# Designing a nanobody against HspQ

The target is the bacterial heat shock protein HspQ.

Target sequence: MKTAKFAIGQVVRHRLFSFRGIIFDVDPQFANTEEWYQSIPAEVRPNKDQPFYHLLAENSETEYIAYVSEQNLLEDDSDEPVRHPQIRDLFDRRPDGHYEPKRQSRH

Starting nanobody, numbered sequentially rather than by an antibody scheme: EVQLVESGGGLVEAGGSLRLSCVASGLNLNHYIIAWFRQVPGQEREFVSHIIWRVSLTYYADSVKGRFTISRDNAKNAMYLQMNELKPDDTAVYYCAARQPAYFGRRGLEGLAFWGQGTQVTVSS

A model of the two together, with the target as the first chain:
Amino acid sequence: MKTAKFAIGQVVRHRLFSFRGIIFDVDPQFANTEEWYQSIPAEVRPNKDQPFYHLLAENSETEYIAYVSEQNLLEDDSDEPVRHPQIRDLFDRRPDGHYEPKRQSRH
Amino acid sequence: EVQLVESGGGLVEAGGSLRLSCVASGLNLNHYIIAWFRQVPGQEREFVSHIIWRVSLTYYADSVKGRFTISRDNAKNAMYLQMNELKPDDTAVYYCAARQPAYFGRRGLEGLAFWGQGTQVTVSS
Repeated sequence: MKTAKFAIGQVVRHRLFSFRGIIFDVDPQFANTEEWYQSIPAEVRPNKDQPFYHLLAENSETEYIAYVSEQNLLEDDSDEPVRHPQIRDLFDRRPDGHYEPKRQSRH
Repeated sequence: EVQLVESGGGLVEAGGSLRLSCVASGLNLNHYIIAWFRQVPGQEREFVSHIIWRVSLTYYADSVKGRFTISRDNAKNAMYLQMNELKPDDTAVYYCAARQPAYFGRRGLEGLAFWGQGTQVTVSS
């Protein structure tokens, strides 16, 4: 089981496609269905034995939820805020531009 | 085989409440965004709300925010929509849908969905 390279609240970008996102959860290895896995074109299908990240993601057109292998993610060191509408429900943005998970509250 | 089964629709007076259920089988919901859509005949389906199952993260269309509450029950593999302060404009067939996350991120989550059969909600004035 590999140690995850990225953390919850970290902004990452896809190595091959023009989108980025904020990590809101991590699987230590592939944990979706075989059907979903096989839906990825064979020539770009990732190795299952690596961390996979759940992203609140965006590209130039829209916002969505993505599930991406570690091999396809890079740190995003731009200071641009991520505009996914659900970010404010999960994270606070610190003055330095990093995102911090909201503290759990009783309510 | 994937199945989403809605229930709980019916006739209710304006100002009343209904609770819709969506029970899923054949899916590990931790990998899905589970959503409610609604449709009036002759119109396109309208987003109502969704939950990102894994983290219980909810989101609502502006037209229902504050009146509707989505929730989940992991043990029953079920999602619920509590609809309060119902208005005649809420009359529609309500559909449960499950979307998978994108791998490529080209167009978000549209186009990767399983749909239930729908349940009718009718709000009389």

Every structure and effect described here comes from computation, not measurement.

## Design 1: Phe104Gly

Is the Phe104Gly variant predicted to bind worse than the parent sequence?

Result: No, they are comparable, so the parent stays. In the binder's CDR3, Phe104 rests against target loop residues Phe17, Pro41 and Val44, whereas glycine only grazes His14 and Phe19. Binder Tyr103 picks up target Pro41, perhaps making up for the missing ring.

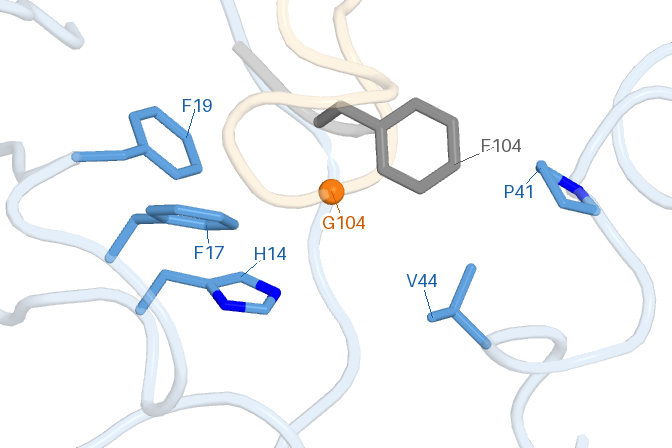
Phe104Gly near target Phe17, Pro41 and Val44, with the old side chain gray, the new one orange and target residues blue. Each close-up shows one of several predicted models, with close polar atoms joined by dashes; a bond that most other predictions lack is treated as absent in the text.

## Design 2: Arg106Tyr

Does Arg106Tyr improve the predicted affinity?

Result: No, it holds steady, and the swap is not kept. Arg106 in CDR3 has no lasting partner, while tyrosine lies against target Thr62 and Tyr64. Added contact need not bring a gain.

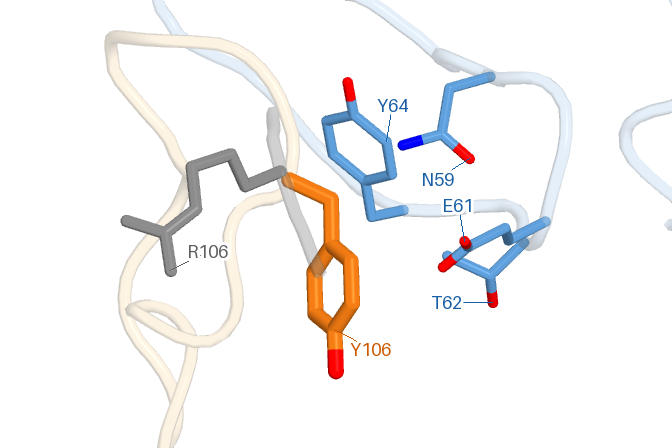
Arg106Tyr near target Thr62 and Tyr64.

## Design 3: Tyr32Ser, Arg54Lys and Pro101Arg

Which way does predicted binding move with these swaps?

Result: Sharply downward, and the variant cannot be placed reliably on the target. In the parent, CDR1's Tyr32 makes no steady contact, but CDR2's Arg54 forms salt bridges with target Asp25 and Asp27. CDR3's Pro101 nestles against target Ile65, Ala66 and Tyr67, and its backbone hydrogen-bonds to Trp36. Lysine keeps the charge at 54, so a long arginine at 101 is a plausible culprit, though untested alone.

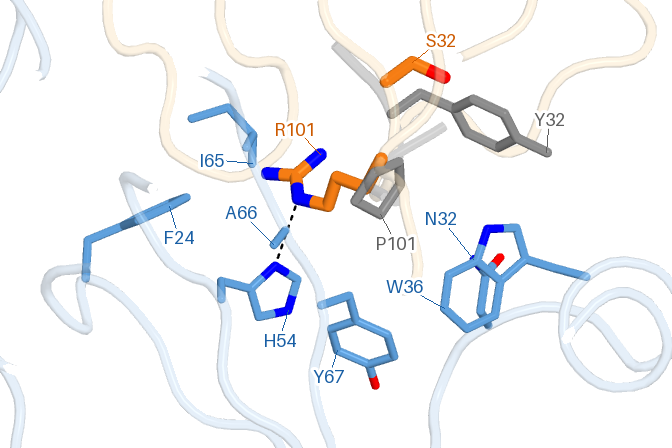
Pro101Arg and Tyr32Ser with target Trp36, Ile65, Ala66 and Tyr67.

## Design 4: Asn28Thr, Ala102Gly and Gly105Phe

Do these swaps raise predicted binding?

Result: They don't; they lower it greatly. Position 28 in CDR1 has no steady contact either way. Glycine at 102 keeps alanine's backbone hydrogen bonds to target Ile65 and Tyr67 but loses its packing on Tyr64. Gly105 brushes target Phe19 and Tyr64, while phenylalanine finds no stable partner. A looser CDR3 or ill-fitting bulk could be responsible.

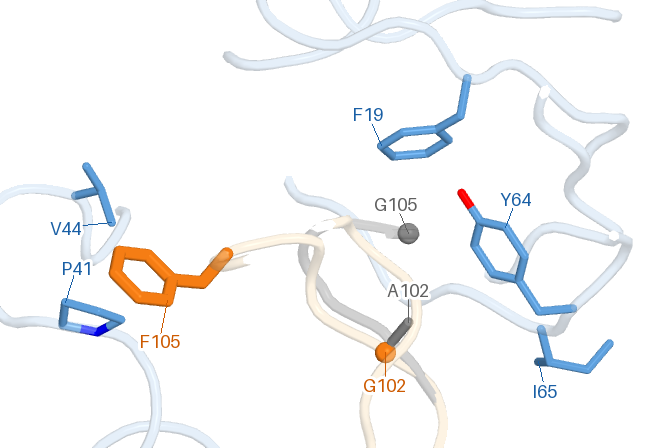
Ala102Gly and Gly105Phe near target Phe19, Tyr64 and Ile65.

## Design 5: Arg54Tyr, Pro101Phe and Gly105Val

Is this combination favourable or unfavourable for predicted binding?

Result: Strongly unfavourable, and no dependable complex emerges. Tyrosine cannot form Arg54's salt bridges, and the other swaps put larger side chains into CDR3. Their individual effects cannot be separated.

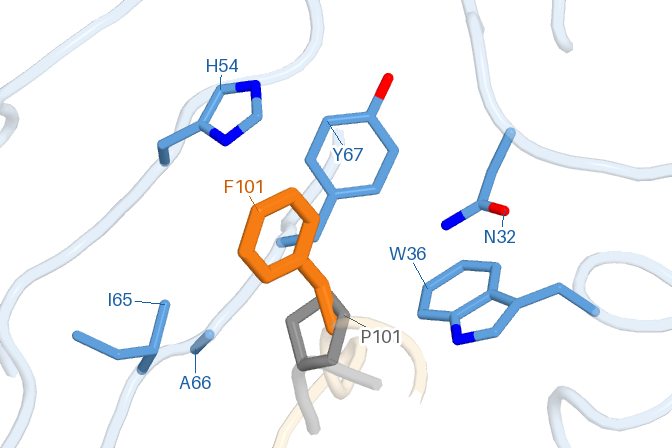
Pro101Phe with target Trp36, Ile65, Ala66 and Tyr67.

## Design 6: Tyr103Phe

With Tyr103Phe, would predicted binding suffer?

Result: Yes, it would. Both rings sit against target Trp36, Ile40 and Pro46, but phenylalanine loses the hydrogen bond to Asn72 and the contact with Val68. The hydroxyl seems to help seat the ring in this largely hydrophobic site.

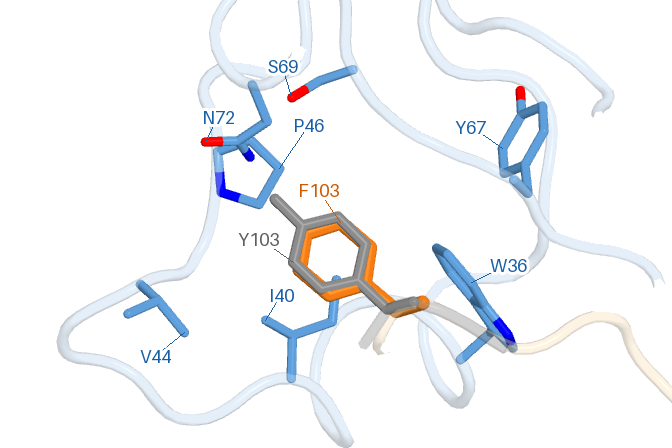
Tyr103Phe among target Trp36, Ile40, Pro46 and Asn72.

## Design 7: His31Phe

Is the His31Phe variant predicted to bind worse than the parent sequence?

Result: No, it is better, and it becomes the parent. His31 in CDR1 packs only against target Asn32. Phenylalanine also reaches Ala31, His54 and Tyr67, suggesting that a larger, less polar ring fills this patch more fully. In CDR3, Pro101 gains packing on target Trp36, and Arg106 on target Tyr64.

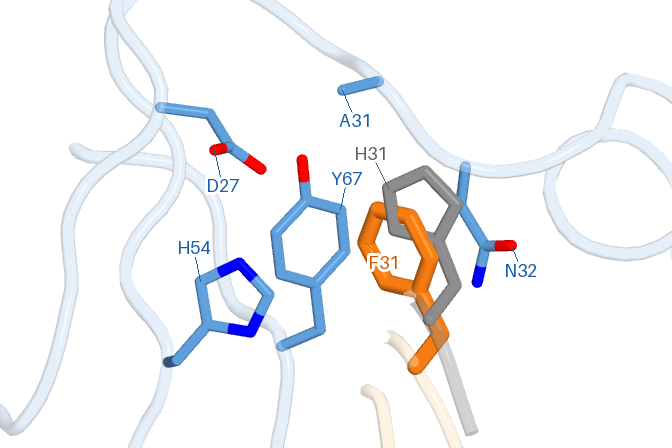
His31Phe with target Ala31, Asn32, His54 and Tyr67.

## Design 8: Arg54Glu, Tyr103Asp and Phe104Leu

Do these swaps improve the predicted affinity?

Result: No, it drops steeply, and the binder's position becomes uncertain. Glutamate at 54 would face the target's negative Asp25 and Asp27, and aspartate at 103 would bring charge to the greasy site by Trp36 and Ile40. Either seems more disruptive than leucine at 104.

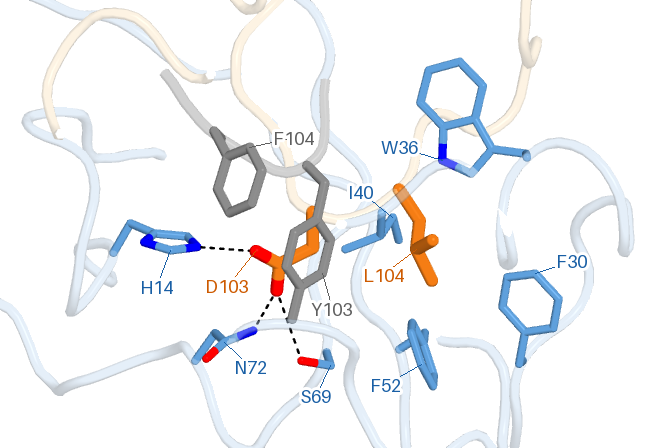
Tyr103Asp and Phe104Leu with target Trp36, Ile40 and Asn72.

## Design 9: Ile52Gly, Val55Ile and Arg106Gln

Which way does predicted binding move with these swaps?

Result: Far downward. In CDR2, glycine gives up Ile52's packing on target Phe24 and Ile65, although isoleucine at 55 keeps Phe24 and adds Leu90. Glutamine loses Arg106's contacts with target Asn59 and Tyr64. Binder Phe31 also slips off target Ala31, His54 and Tyr67, so the disturbance appears to spread across the interface.

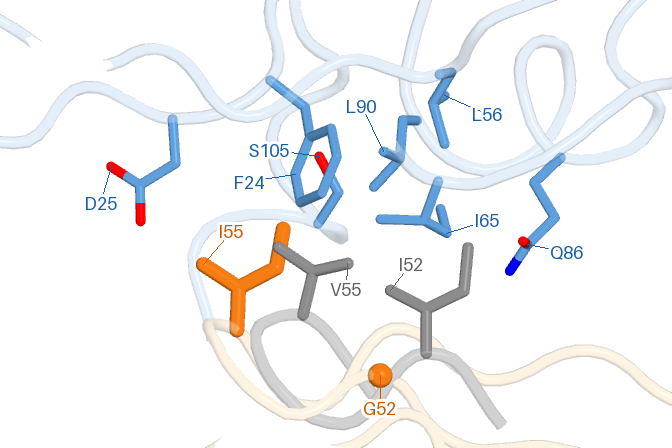
Val55Ile and Ile52Gly near target Phe24, Ile65 and Leu90.

## Design 10: Thr58Asn, Gly105Leu and Gly108Tyr

Do these swaps raise predicted binding?

Result: They don't; they lower it. Tyrosine at 108 builds on glycine's faint touch, packing on target Thr62 and Tyr64 and hydrogen-bonding to the Glu63 backbone. Leucine at 105 only skims the target. Meanwhile, the backbone hydrogen bonds from binder 58 to target Gln86 and from binder 106 to target Asn59 disappear, which may outweigh the additions.

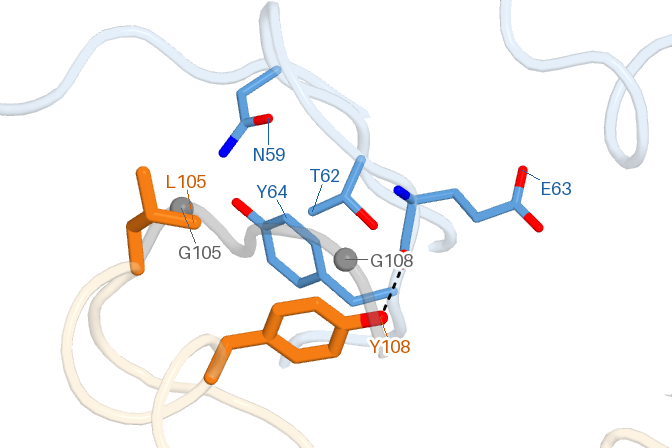
Gly108Tyr and Gly105Leu near target Asn59, Thr62 and Tyr64, with the old binder laid onto the new pose.

## Design 11: Gly105Asp

Is Gly105Asp favourable or unfavourable for predicted binding?

Result: Neither; it looks neutral, and the parent stays. Aspartate turns glycine's glancing contacts into packing on target Phe17, and binder Phe104 gains target Ile40. An acidic side chain appears to be tolerated here.

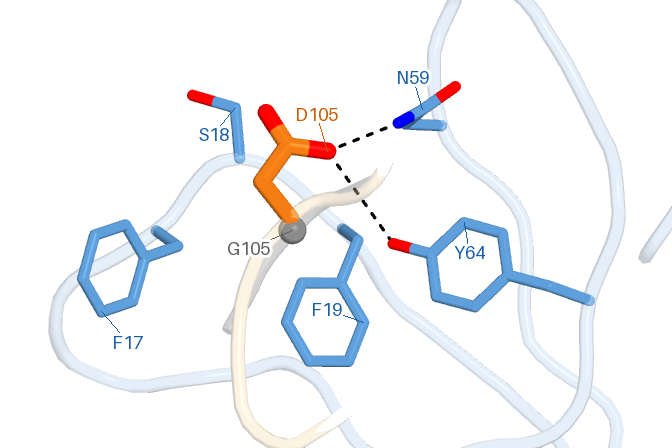
Gly105Asp near target Phe17, Ser18 and Asn59.

## Design 12: Phe31Arg, Tyr103Phe and Phe104Leu

With these swaps, would predicted binding suffer?

Result: Yes, severely. Arginine at 31 hydrogen-bonds to the backbone of target Ala31 but abandons His54 and Tyr67. Phenylalanine at 103 loses hydrogen bonds to target Ser69 and Asn72, while leucine at 104 retains the old ring's partners. The first two swaps are the likelier causes.

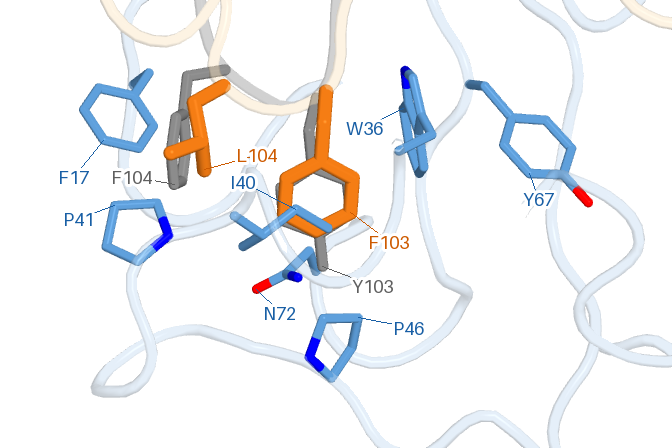
Tyr103Phe and Phe104Leu with target Phe17, Trp36, Pro41 and Asn72.

## Design 13: Phe31Asn

Is the Phe31Asn variant predicted to bind worse than the parent sequence?

Result: Yes, worse. Asparagine hydrogen-bonds to target Asn32 but no longer packs on Ala31, His54 or Tyr67. As with histidine, a polar side chain seems a poor substitute for phenylalanine's broad nonpolar face.

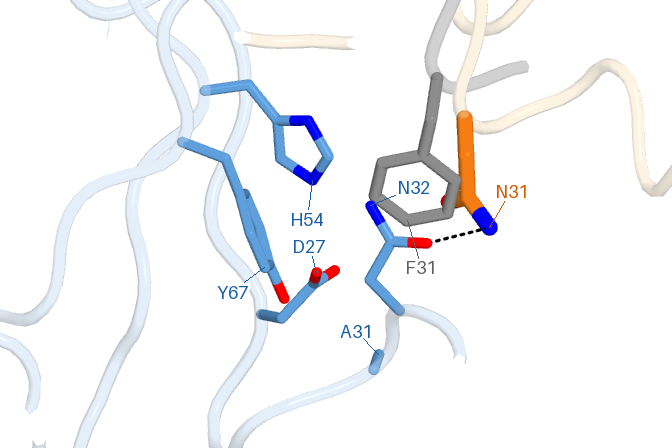
Phe31Asn with target Ala31, Asn32, His54 and Tyr67.

## Design 14: Phe31Pro, Leu57Glu and Gly105Arg

Do these swaps improve the predicted affinity?

Result: No, it falls heavily, with no trustworthy binding arrangement. Proline removes the aromatic ring at 31, and arginine adds bulk and charge at 105. CDR2's Leu57 lies against target Gln86, Asp89 and Leu90, where glutamate might be repelled by the aspartate. Any of these could contribute.

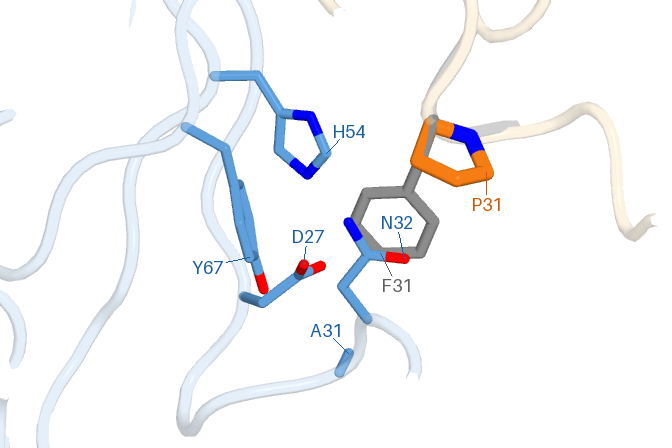
Phe31Pro near target Asn32, His54 and Tyr67, with the variant laid onto the earlier design's pose.

## Design 15: Arg54Ala

Which way does predicted binding move with Arg54Ala?

Result: Downward. Alanine loses the salt bridges to target Asp25 and Asp27 and the hydrogen bond to target His54, making no lasting contact of its own. This single swap supports a long, positive side chain opposite these acidic strand residues.

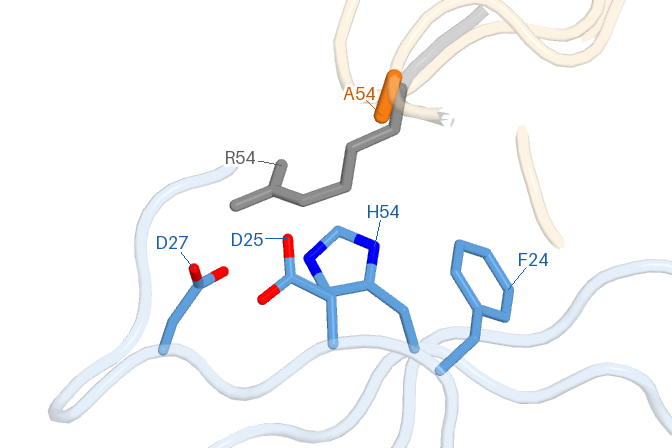
Arg54Ala opposite target Asp25, Asp27 and His54.

## Design 16: Ala102Val

Does Ala102Val raise predicted binding?

Result: It doesn't; it lowers it. Valine keeps the packing on target Tyr64 and Ala66 and the backbone bonds to Ile65 and Tyr67, so its own contacts do not explain the drop. However, binder Arg106 loses target Asn59 and Tyr64, and binder His50 loses packing on Gln86. The branched side chain may nudge the binder out of place.

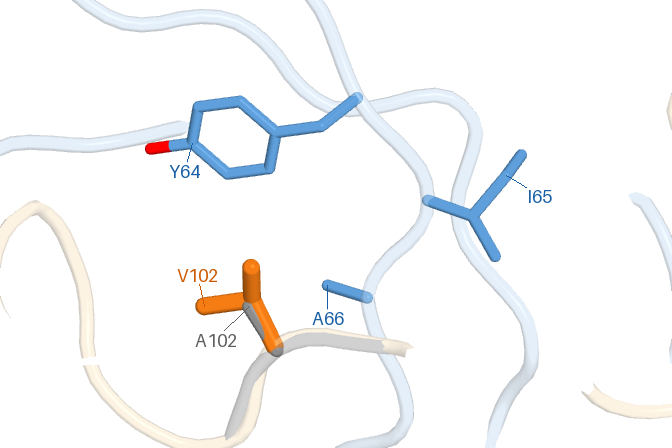
Ala102Val against target Tyr64, Ile65 and Ala66.

## Design 17: Phe104Val

Is Phe104Val favourable or unfavourable for predicted binding?

Result: Neither; it looks neutral, and the swap is not kept. Valine holds on to target Phe17 but lets go of Pro41 and Val44. As glycine suggested earlier, this ring seems dispensable.

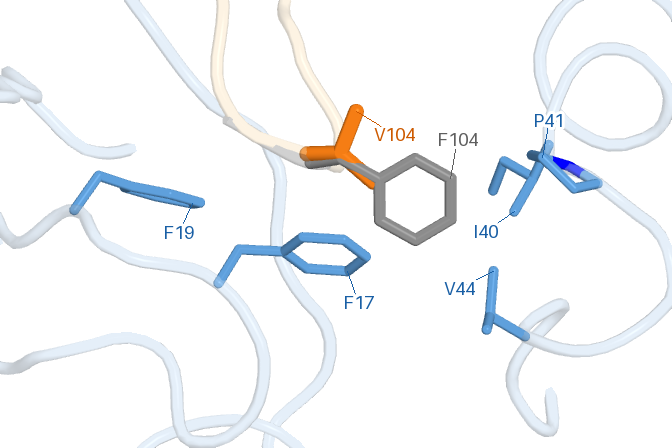
Phe104Val near target Phe17, Pro41 and Val44.

## Design 18: Ser56Gly, Phe104Gly and Gly105Glu

With these swaps, would predicted binding suffer?

Result: No, it would improve, and all three are kept. Position 56 in CDR2 has no steady contact before or after. Glycine at 104 trades the ring's packing for a backbone hydrogen bond to target Tyr64. Glutamate at 105 goes beyond glycine's light touch, lying against target Phe17 and Ser18 and hydrogen-bonding to Asn59. Binder Tyr103 also gains target Phe17. Phe104Gly alone was neutral in the starting sequence, so the swaps may cooperate to reshape CDR3, but none can claim the credit.

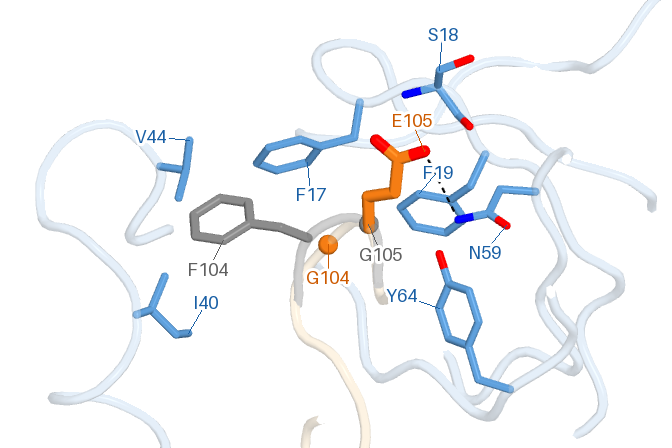
Phe104Gly and Gly105Glu with target Phe17, Ser18, Asn59 and Tyr64.

## The final design

The best design carries His31Phe, Ser56Gly, Phe104Gly and Gly105Glu. It is predicted to bind far better than the starting nanobody, with a confidently modelled interface.

Final sequence: EVQLVESGGGLVEAGGSLRLSCVASGLNLNFYIIAWFRQVPGQEREFVSHIIWRVGLTYYADSVKGRFTISRDNAKNAMYLQMNELKPDDTAVYYCAARQPAYGERRGLEGLAFWGQGTQVTVSS

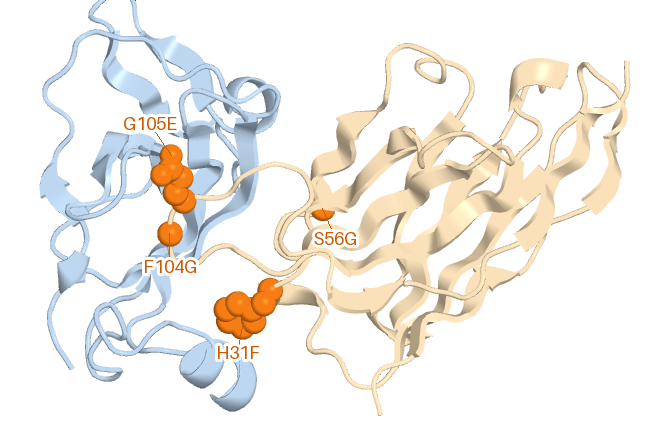
The final complex, with the target pale blue, the binder pale orange and side chains that differ from the start as orange spheres.

## What HspQ wants from a binder

The predictions favor a CDR3 that pairs backbone to backbone with the target strand at Ile65 and Tyr67. Small Ala102 suits this spot better than valine, and Pro101 looks worth keeping, though it is only ever changed alongside other residues. Position 103 favors tyrosine beside target Trp36 and Ile40, even though its hydrogen bond to Asn72 is not seen in the final complex. Position 104 needs no ring, and Gly104 with Glu105, introduced alongside Gly56, adds bonds to target Tyr64 and Asn59.

In CDR1, the predictions favor phenylalanine at 31, spanning target Ala31, Asn32, His54 and Tyr67. In CDR2, they favor Arg54 opposite target Asp25 and Asp27. Hydrophobic Ile52, Val55 and Leu57 cover the surface around target Phe24, Gln86 and Leu90, though none is tested alone.

They argue against polar residues at 31, losing the positive charge at 54, branching at 102 and removing the hydroxyl at 103. Bulky hydrophobic or basic residues at 105 appear only in combinations predicted to bind worse, so they also warrant caution.